The target is the PABC domain of the cytoplasmic and nuclear polyadenylate-binding protein of Schizosaccharomyces pombe. The site is a mostly helical surface where aromatic and aliphatic side chains lie among charged ones, and the binder is a nanobody (VHH).

Target sequence: PERFTAADLAAVPEESRKQVLGELLYPKVFVREEKLSGKITGMLLEMPNSELLELLEDDSALNERVNEAIGVLQEFVD

Starting nanobody sequence: QVQLVESGGALVQPGGSLRLSCAASGFLFRISGMRWYRQAPGKEREWVAGIMAGSSTIKYEDSVKGRFTISRDDARNTVYLQMNSLKPEDTAVYYCAKPKFTRGGDEELYWGQGTQVTVSS

Predicted structure:
């Protein structure tokens, strides 16, 4: 229920920031794509941290990025 | 450094119950998803159950649904697997795991050392 802000992320050691953002994104990705959720989360982490913080607050934008990642994986896996 | 330490494995009779615990440290447990896997002799390690942060989503492998319950205690940094109505087919080393997120779409896991569960008639 609490918001995770840029200040919260800045308190995290730099080397751990992507892992923290992944942990926060993962449940939201899991709801959409259970089987590929880890892979999709990893793909999303290529984005800048500032954009990832925005996705955490905007489910519609996040879903669009997840759909893009699914499309890439379907093309690549086949 | 991430550490996951399983405990509670034992020899039990078919139909029995057992509760596994996984003590976690070295990461922010309350926001992390946790999973249980198992590996029977000569078989690949297979996913058993998963629980998301705050117990928001819980999922089970079909063969354990209704018999196993995953839960978490964020105050104690511990995840549990309550196993009821145990069958010989449940015999395996049980592992606690958590996702390790790497850039570029690869999913890796942090693993515990495992705890042996043996169900023997």
């Amino acid at each position: 229920p609490e918001r995770f802000t840029a200040a919260d992320l800045a308190a995290v050691p730099e080397e751990s920031r992507k892992q923290v953002l992944g942990e926060l994104l993962y449940p939201k990705v899991f709801v959409r794509e259970e089987k590929l959720s880890g892979k999709i989360t990893g793909m999303l982490l290529e984005m800048p941290n500032s954009e990832l913080l925005e996705l955490l607050e905007d489910d519609s934008a996040l879903n669009e990025r997840v759909n893009e990642a699914i499309g890439v994986l379907q093309e690549f896996v086949d | 450094q991430v550490q996951l330490v399983e405990s509670g494995g034992a020899l039990v009779q078919p139909g029995g119950s057992l509760r596994l615990s996984c003590a976690a440290s070295g990461f922010l447990f309350r926001i992390s998803g946790m999973r249980w896997y198992r590996q029977a002799p000569g078989k690949e390690r297979e996913w058993v159950a998963g629980i998301m942060a705050g117990s928001s989503t819980i999922k089970y492998e079909d063969s354990v649904k209704g018999r196993f319950t995953i839960s978490r205690d964020d105050a104690r940094n511990t995840v549990y697997l309550q196993m009821n109505s145990l069958k010989p087919e449940d015999t395996a080393v049980y592992y606690c795991a958590k996702p390790k997120f790497t850039r570029g779409g690869d999913e890796e896991l942090y693993w515990g050392q495992g705890t042996q569960v043996t169900v023997s008639s």

All structures and binding outcomes described here are computed predictions, not experimental measurements. Residues are numbered sequentially along each chain rather than by an antibody scheme.

In the starting model, CDR1 meets target E23, L24 and Y26, while CDR2 lies against target Y26, F30 and E34. CDR3 spans two stretches of the target, K18 to Y26 and G38 to E46. Each variant is made from, and compared with, the best design so far, called the baseline.

## Variant 1: G105V

Binder G105, in CDR3, only grazes target K39, G42 and M43. With valine in its place, the design ranks worse. No reliable pose emerges, so contacts cannot explain the loss, although the loop may need the small size or flexibility of glycine.

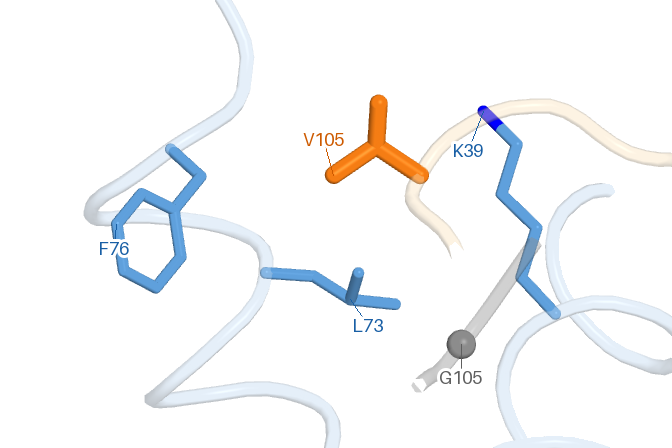
G105V with target K39, L73 and F76 in blue, the old residue in gray and the new in orange, and the old binder overlaid on the new pose. These views use one predicted model apiece and draw its polar contacts as dashes; the discussion ignores those that don't recur across predictions.

## Variant 2: G105W

The same glycine, at the edge of contact with target K39, G42 and M43, becomes tryptophan. Computed binding goes down, and the binder's placement is again uncertain. Losses with both a branched and an aromatic residue suggest that this position tolerates added bulk poorly.

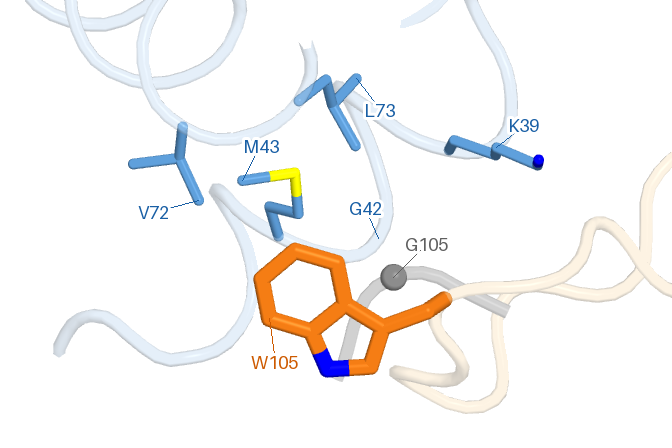
G105W with target K39, G42, M43, V72 and L73.

## Variant 3: R103P

Proline replaces binder R103, a CDR3 residue that rests against target K18 and so brings two positive charges together. The result is a large predicted gain, and R103P enters the baseline.

P103 packs against target K18, L45 and E46. Nearby, binder D106 gains contact with target K39, while binder G104 loses its backbone hydrogen bond to target E46. Relief of charge repulsion, added nonpolar contact and a stiffer loop may all contribute.

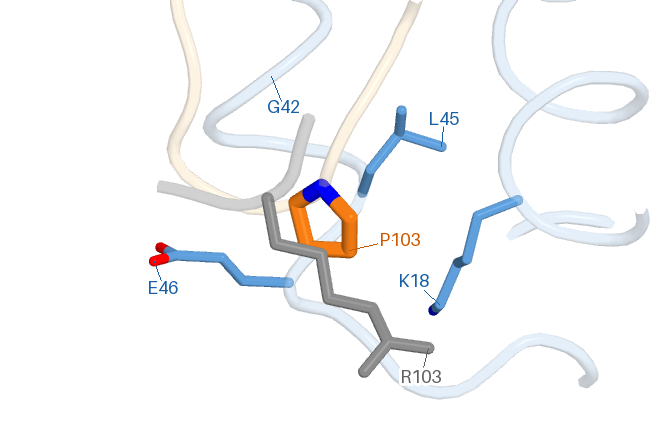
R103P with target K18, G42, L45 and E46.

## Variant 4: R35M

In CDR1, binder R35 forms a hydrogen bond with target Y26. Substituting methionine yields a far poorer predicted binder.

M35 scarcely reaches that tyrosine. Binder W47 and M52 gain contacts around target P27, F30 and E34, but binder I31, K59 and P99 lose interactions with target L24, E34 and Q19, respectively. The arginine's hydrogen bond, which methionine cannot donate, probably helps to position the wider interface.

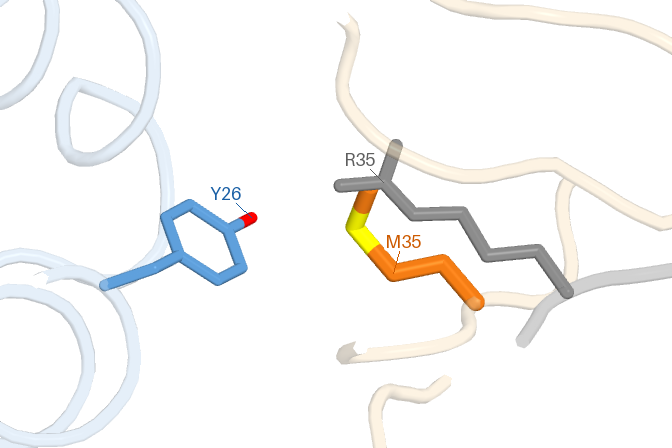
R35M beside target Y26.

## Variant 5: F101Q

Binder F101, in CDR3, lies across target Q19, G22, E23, Y26 and T41, with a backbone hydrogen bond to Q19. The glutamine variant ranks far worse.

Q101 keeps these contacts except the one with target T41, while interactions elsewhere with target Q19, L24 and E34 disappear. Target G22 has no side chain and plausibly leaves a hollow that a flat, nonpolar ring fills better than a polar amide. Touching similar residues need not mean fitting them equally well.

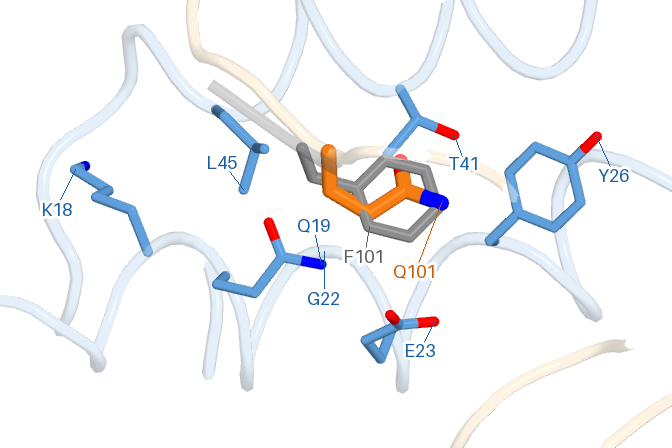
F101Q among target K18, Q19, G22, E23, Y26, T41 and L45.

## Variant 6: D106Y

Tyrosine takes the place of binder D106, a CDR3 residue that leans on target K39 and hydrogen-bonds to its backbone. This variant is inferior by the score.

Y106 retains the packing without the hydrogen bond. The salt bridge from binder K59 to target E34 also goes, and new contacts with target V20 and L45 do not rescue the design. The contacts leave it unclear which change is responsible.

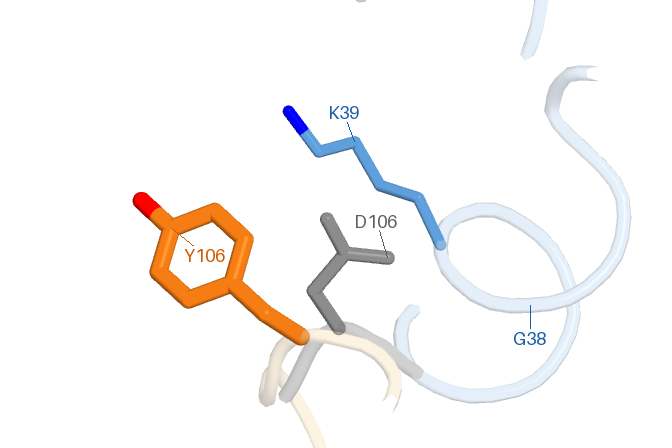
D106Y with target G38 and K39.

## Variant 7: P103E

Binder P103, which sits against target K18, L45 and E46, becomes glutamate. Computed binding goes down sharply.

E103 forms a salt bridge with target K18 and still touches L45, but no longer E46. Further salt bridges join binder R30 to target E2 and binder D106 to target K39. Since even these charge pairs fall short, proline's advantage over both arginine and glutamate probably owes much to its shape and backbone restraint.

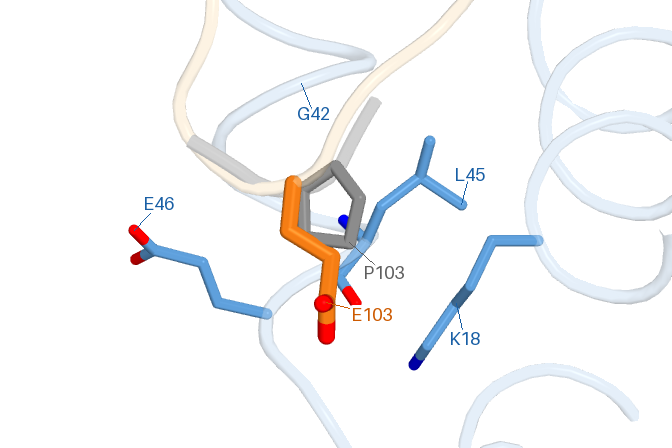
P103E with target K18, G42, L45 and E46.

## Variant 8: K59I

In CDR2, binder K59 contacts target F30 and forms a salt bridge with target E34. Isoleucine here leaves computed binding about the same, and the baseline keeps lysine.

I59 holds the F30 contact without the bridge, while binder M52 and F101 gain contacts with target P27 and L45, respectively. Either the bridge is worth little or the added packing offsets its loss.

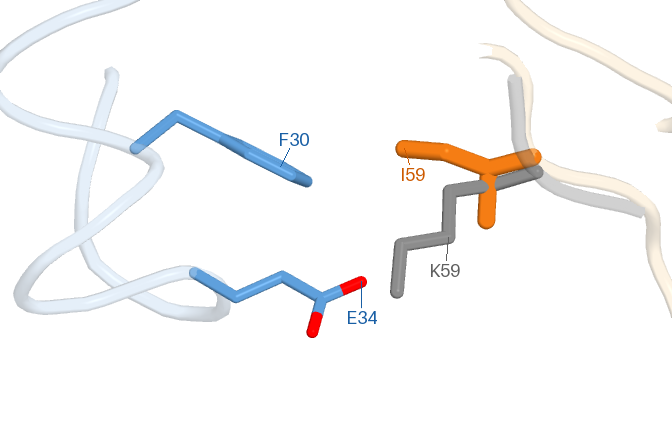
K59I with target F30 and E34.

## Variant 9: K59Y

The same lysine, adjoining target F30 and E34, is changed to tyrosine. The outcome is a predicted loss. Like isoleucine, Y59 touches target F30 and lacks the salt bridge, so the missing bridge alone is an unlikely cause. The larger, rigid ring may be harder to accommodate.

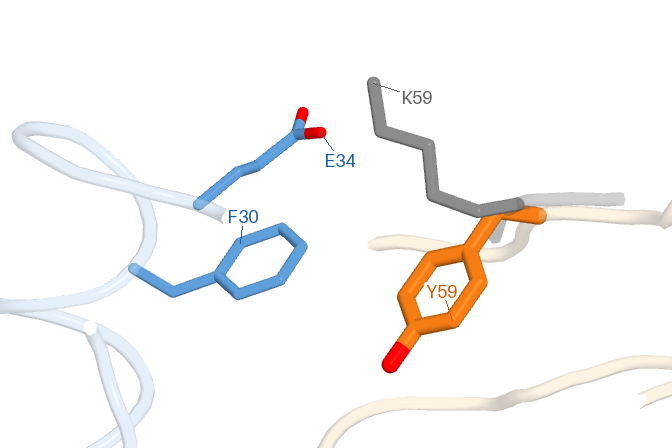
K59Y with target F30 and E34.

## Variant 10: F101P

Proline replaces binder F101, whose ring covers the patch around target G22, Y26 and T41. The design is far inferior by the score, and its pose cannot be assigned with confidence. Proline removes both the aromatic ring and the backbone NH, and it may also distort CDR3.

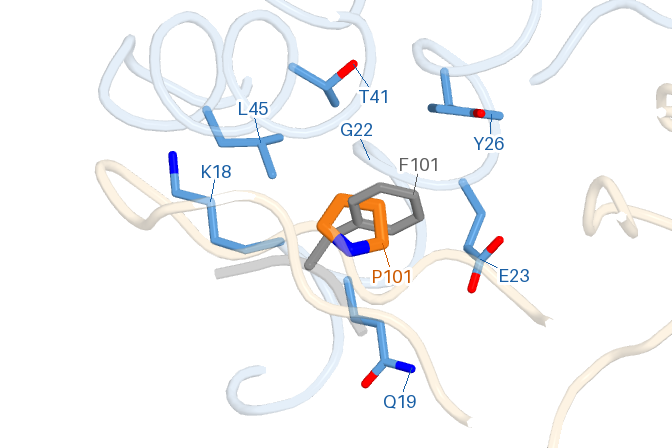
F101P with target K18, Q19, G22, E23, Y26, T41 and L45.

## Variant 11: I31R

Binder I31, in CDR1, nestles against target E23 and L24. Changing it to arginine brings a large predicted loss.

R31 touches target F4 instead, and more distant interactions with target F30, E34 and K39 are lost, although others form. A compact hydrophobic side chain seems to suit the surface beside target L24 better than a long, charged one.

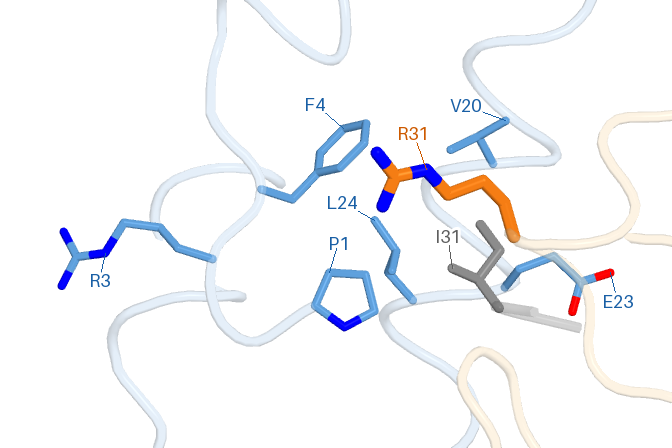
I31R with target P1, R3, F4, V20, E23 and L24.

## Variant 12: P99L

Leucine is substituted for binder P99, a CDR3 residue that makes a backbone hydrogen bond to target Q19. Computed binding goes up, and P99L is carried forward with R103P.

L99 preserves the hydrogen bond and adds packing against target Y26, while binder F101 now also reaches target L45. The gain likely comes from burying more nonpolar surface without sacrificing the backbone interaction.

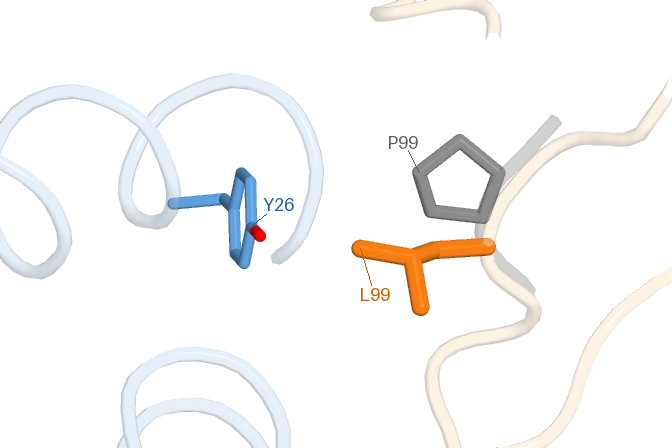
P99L beside target Y26.

## Variant 13: F101S

Binder F101, now in contact with target Q19, G22, E23, Y26, T41 and L45, becomes serine. This is a much poorer predicted binder. The model offers no dependable pose, but a small polar side chain would be expected to leave most of that patch uncovered.

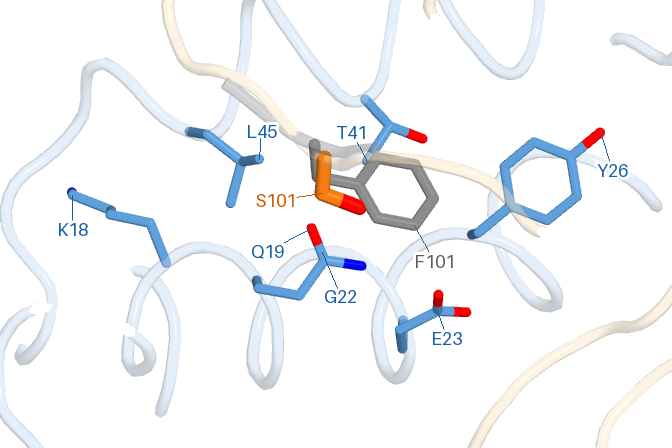
F101S with target K18, Q19, G22, E23, Y26, T41 and L45.

## Variant 14: G33K

Binder G33, in CDR1, makes only marginal contact with target E23. With lysine at this position, the variant ranks far worse.

K33 packs against target Y26 and hydrogen-bonds to it, and other binder residues gain interactions with target V20, F30 and K39. These additions do not explain the result. Partly burying a charge or giving up glycine's backbone freedom could carry a cost.

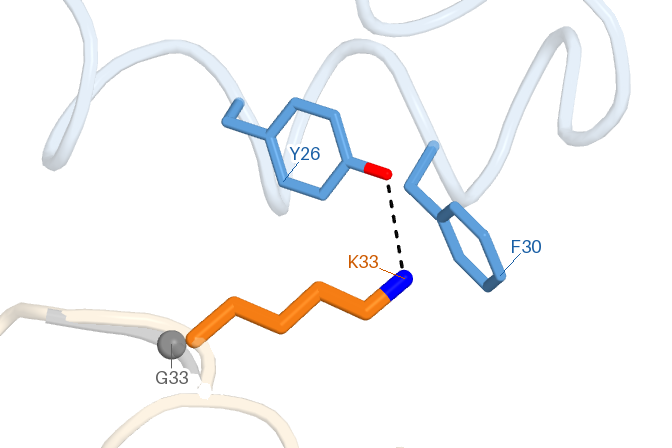
G33K with target Y26 and F30.

## Variant 15: F101K

Lysine replaces binder F101 on the patch that includes target G22, Y26 and L45. The predicted loss is large, and the modelled placement is too uncertain to interpret. With glutamine, proline, serine and lysine all far behind, phenylalanine's broad hydrophobic ring appears central to this interface.

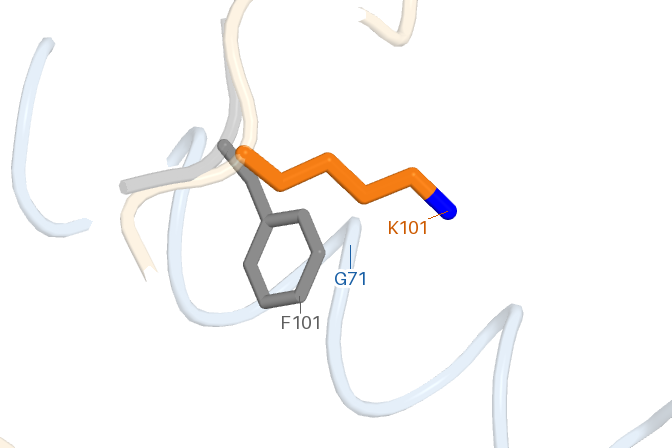
F101K with target G71, the old binder overlaid on the new pose.

## Variant 16: L28I

Binder L28, a CDR1 residue that just brushes target V20, is exchanged for its isomer isoleucine. The variant ranks slightly better and becomes the baseline. I28 makes only faint contact with target F4 and V20, so the contacts offer no clear reason for the small gain.

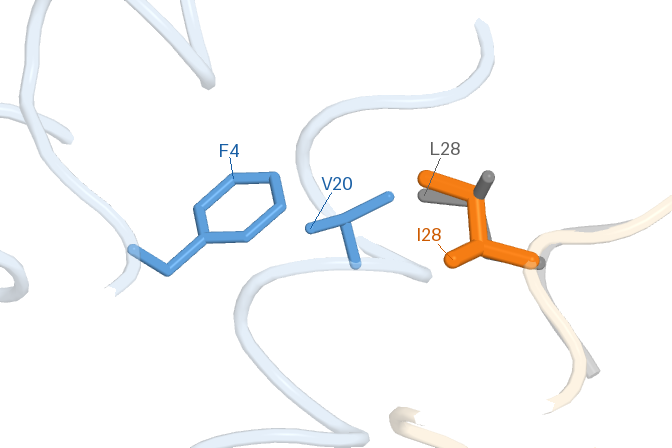
L28I with target F4 and V20.

## Variant 17: S32H

In CDR1, binder S32 hydrogen-bonds to target E23. When it becomes histidine, computed binding goes down steeply.

H32 keeps a hydrogen bond to E23 and also packs against it. However, binder I31 loses contact with target E23 and L24, and binder M52 with target P27. The larger ring probably disturbs neighbouring packing, whereas serine supplies the bond in very little space.

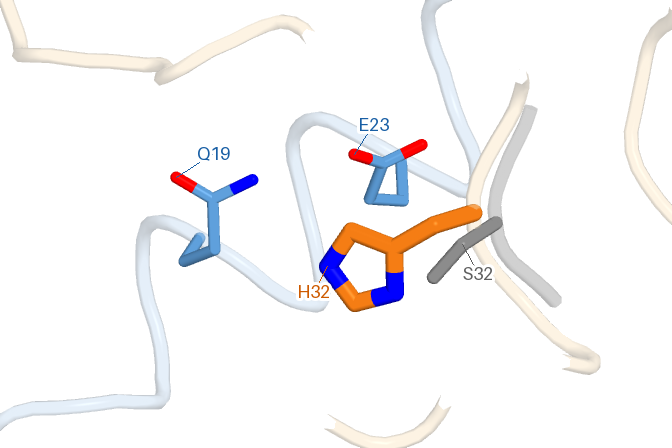
S32H with target Q19 and E23.

## Variant 18: K59N

Asparagine replaces binder K59, the partner of target F30 and E34. The two designs are about level by the score, so lysine stays. N59 has no salt bridge and hardly meets F30, which suggests that neither of the lysine's interactions contributes much to predicted binding.

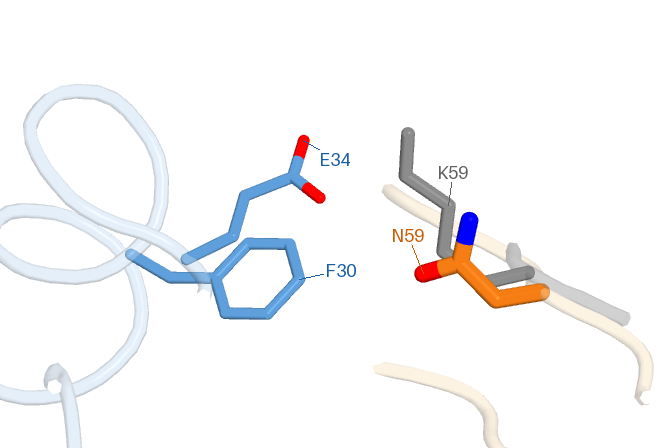
K59N with target F30 and E34.

## Variant 19: D106W

Binder D106, which contacts target K39 and hydrogen-bonds to its backbone, becomes tryptophan. Computed binding is essentially unchanged, and the substitution is not kept.

W106 lies against target K39, and binder G104 gains a backbone hydrogen bond to that residue, while contacts with target V20 and G38 are lost. The new bond may make up for the aspartate's. Bulk alone seems unlikely to explain the earlier loss with tyrosine, though that variant has a different baseline.

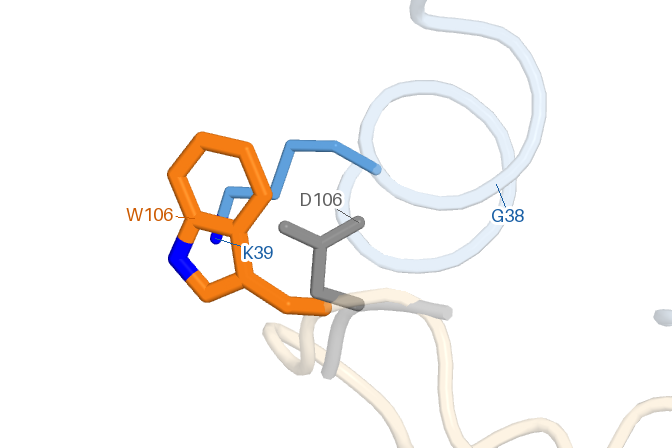
D106W with target G38 and K39.

## The final design

The best design is variant 16, which combines L28I, P99L and R103P. It ranks far better than the starting nanobody, and its interface is predicted with confidence.

Final sequence: QVQLVESGGALVQPGGSLRLSCAASGFIFRISGMRWYRQAPGKEREWVAGIMAGSSTIKYEDSVKGRFTISRDDARNTVYLQMNSLKPEDTAVYYCAKLKFTPGGDEELYWGQGTQVTVSS

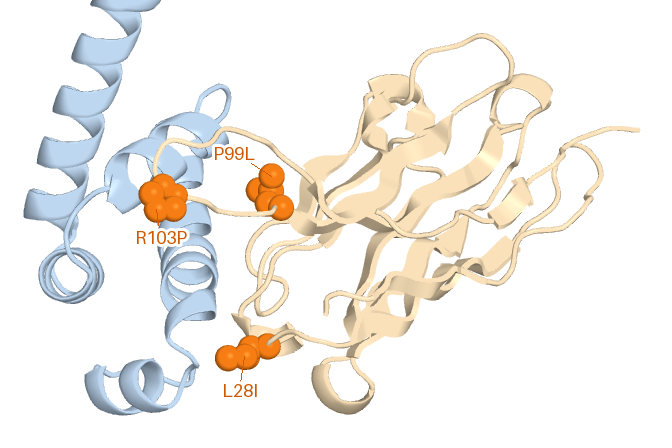
The whole final complex, with the target in pale blue, the binder in pale orange and the side chains of L28I, P99L and R103P as orange spheres.

## What this target wants from a binder

The predictions favor a CDR3 that lays nonpolar side chains across the target helices. Phenylalanine at binder position 101 covers the patch around target G22, proline at 103 fits against target K18, L45 and E46, and leucine at 99 reaches target Y26. Backbone hydrogen bonds to target Q19 and G42 accompany this packing.

In CDR1, they favor a compact hydrophobic residue at 31 beside target L24, a small hydrogen-bond donor at 32 for target E23, and arginine at 35 for target Y26. Each of these preferences rests on a single alternative. Isoleucine has a slight edge over leucine at binder position 28. Binder positions 59 and 106 are more permissive, although tyrosine is a predicted loss at both.

The predictions disfavor removing the ring of binder F101, placing a charge at binder positions 31 or 103, and adding bulk at binder G33, S32 or G105. On this surface, an extra salt bridge or hydrogen bond is an unreliable sign of improvement, and the clearest predicted gains come with added nonpolar contact that leaves the central interactions in place.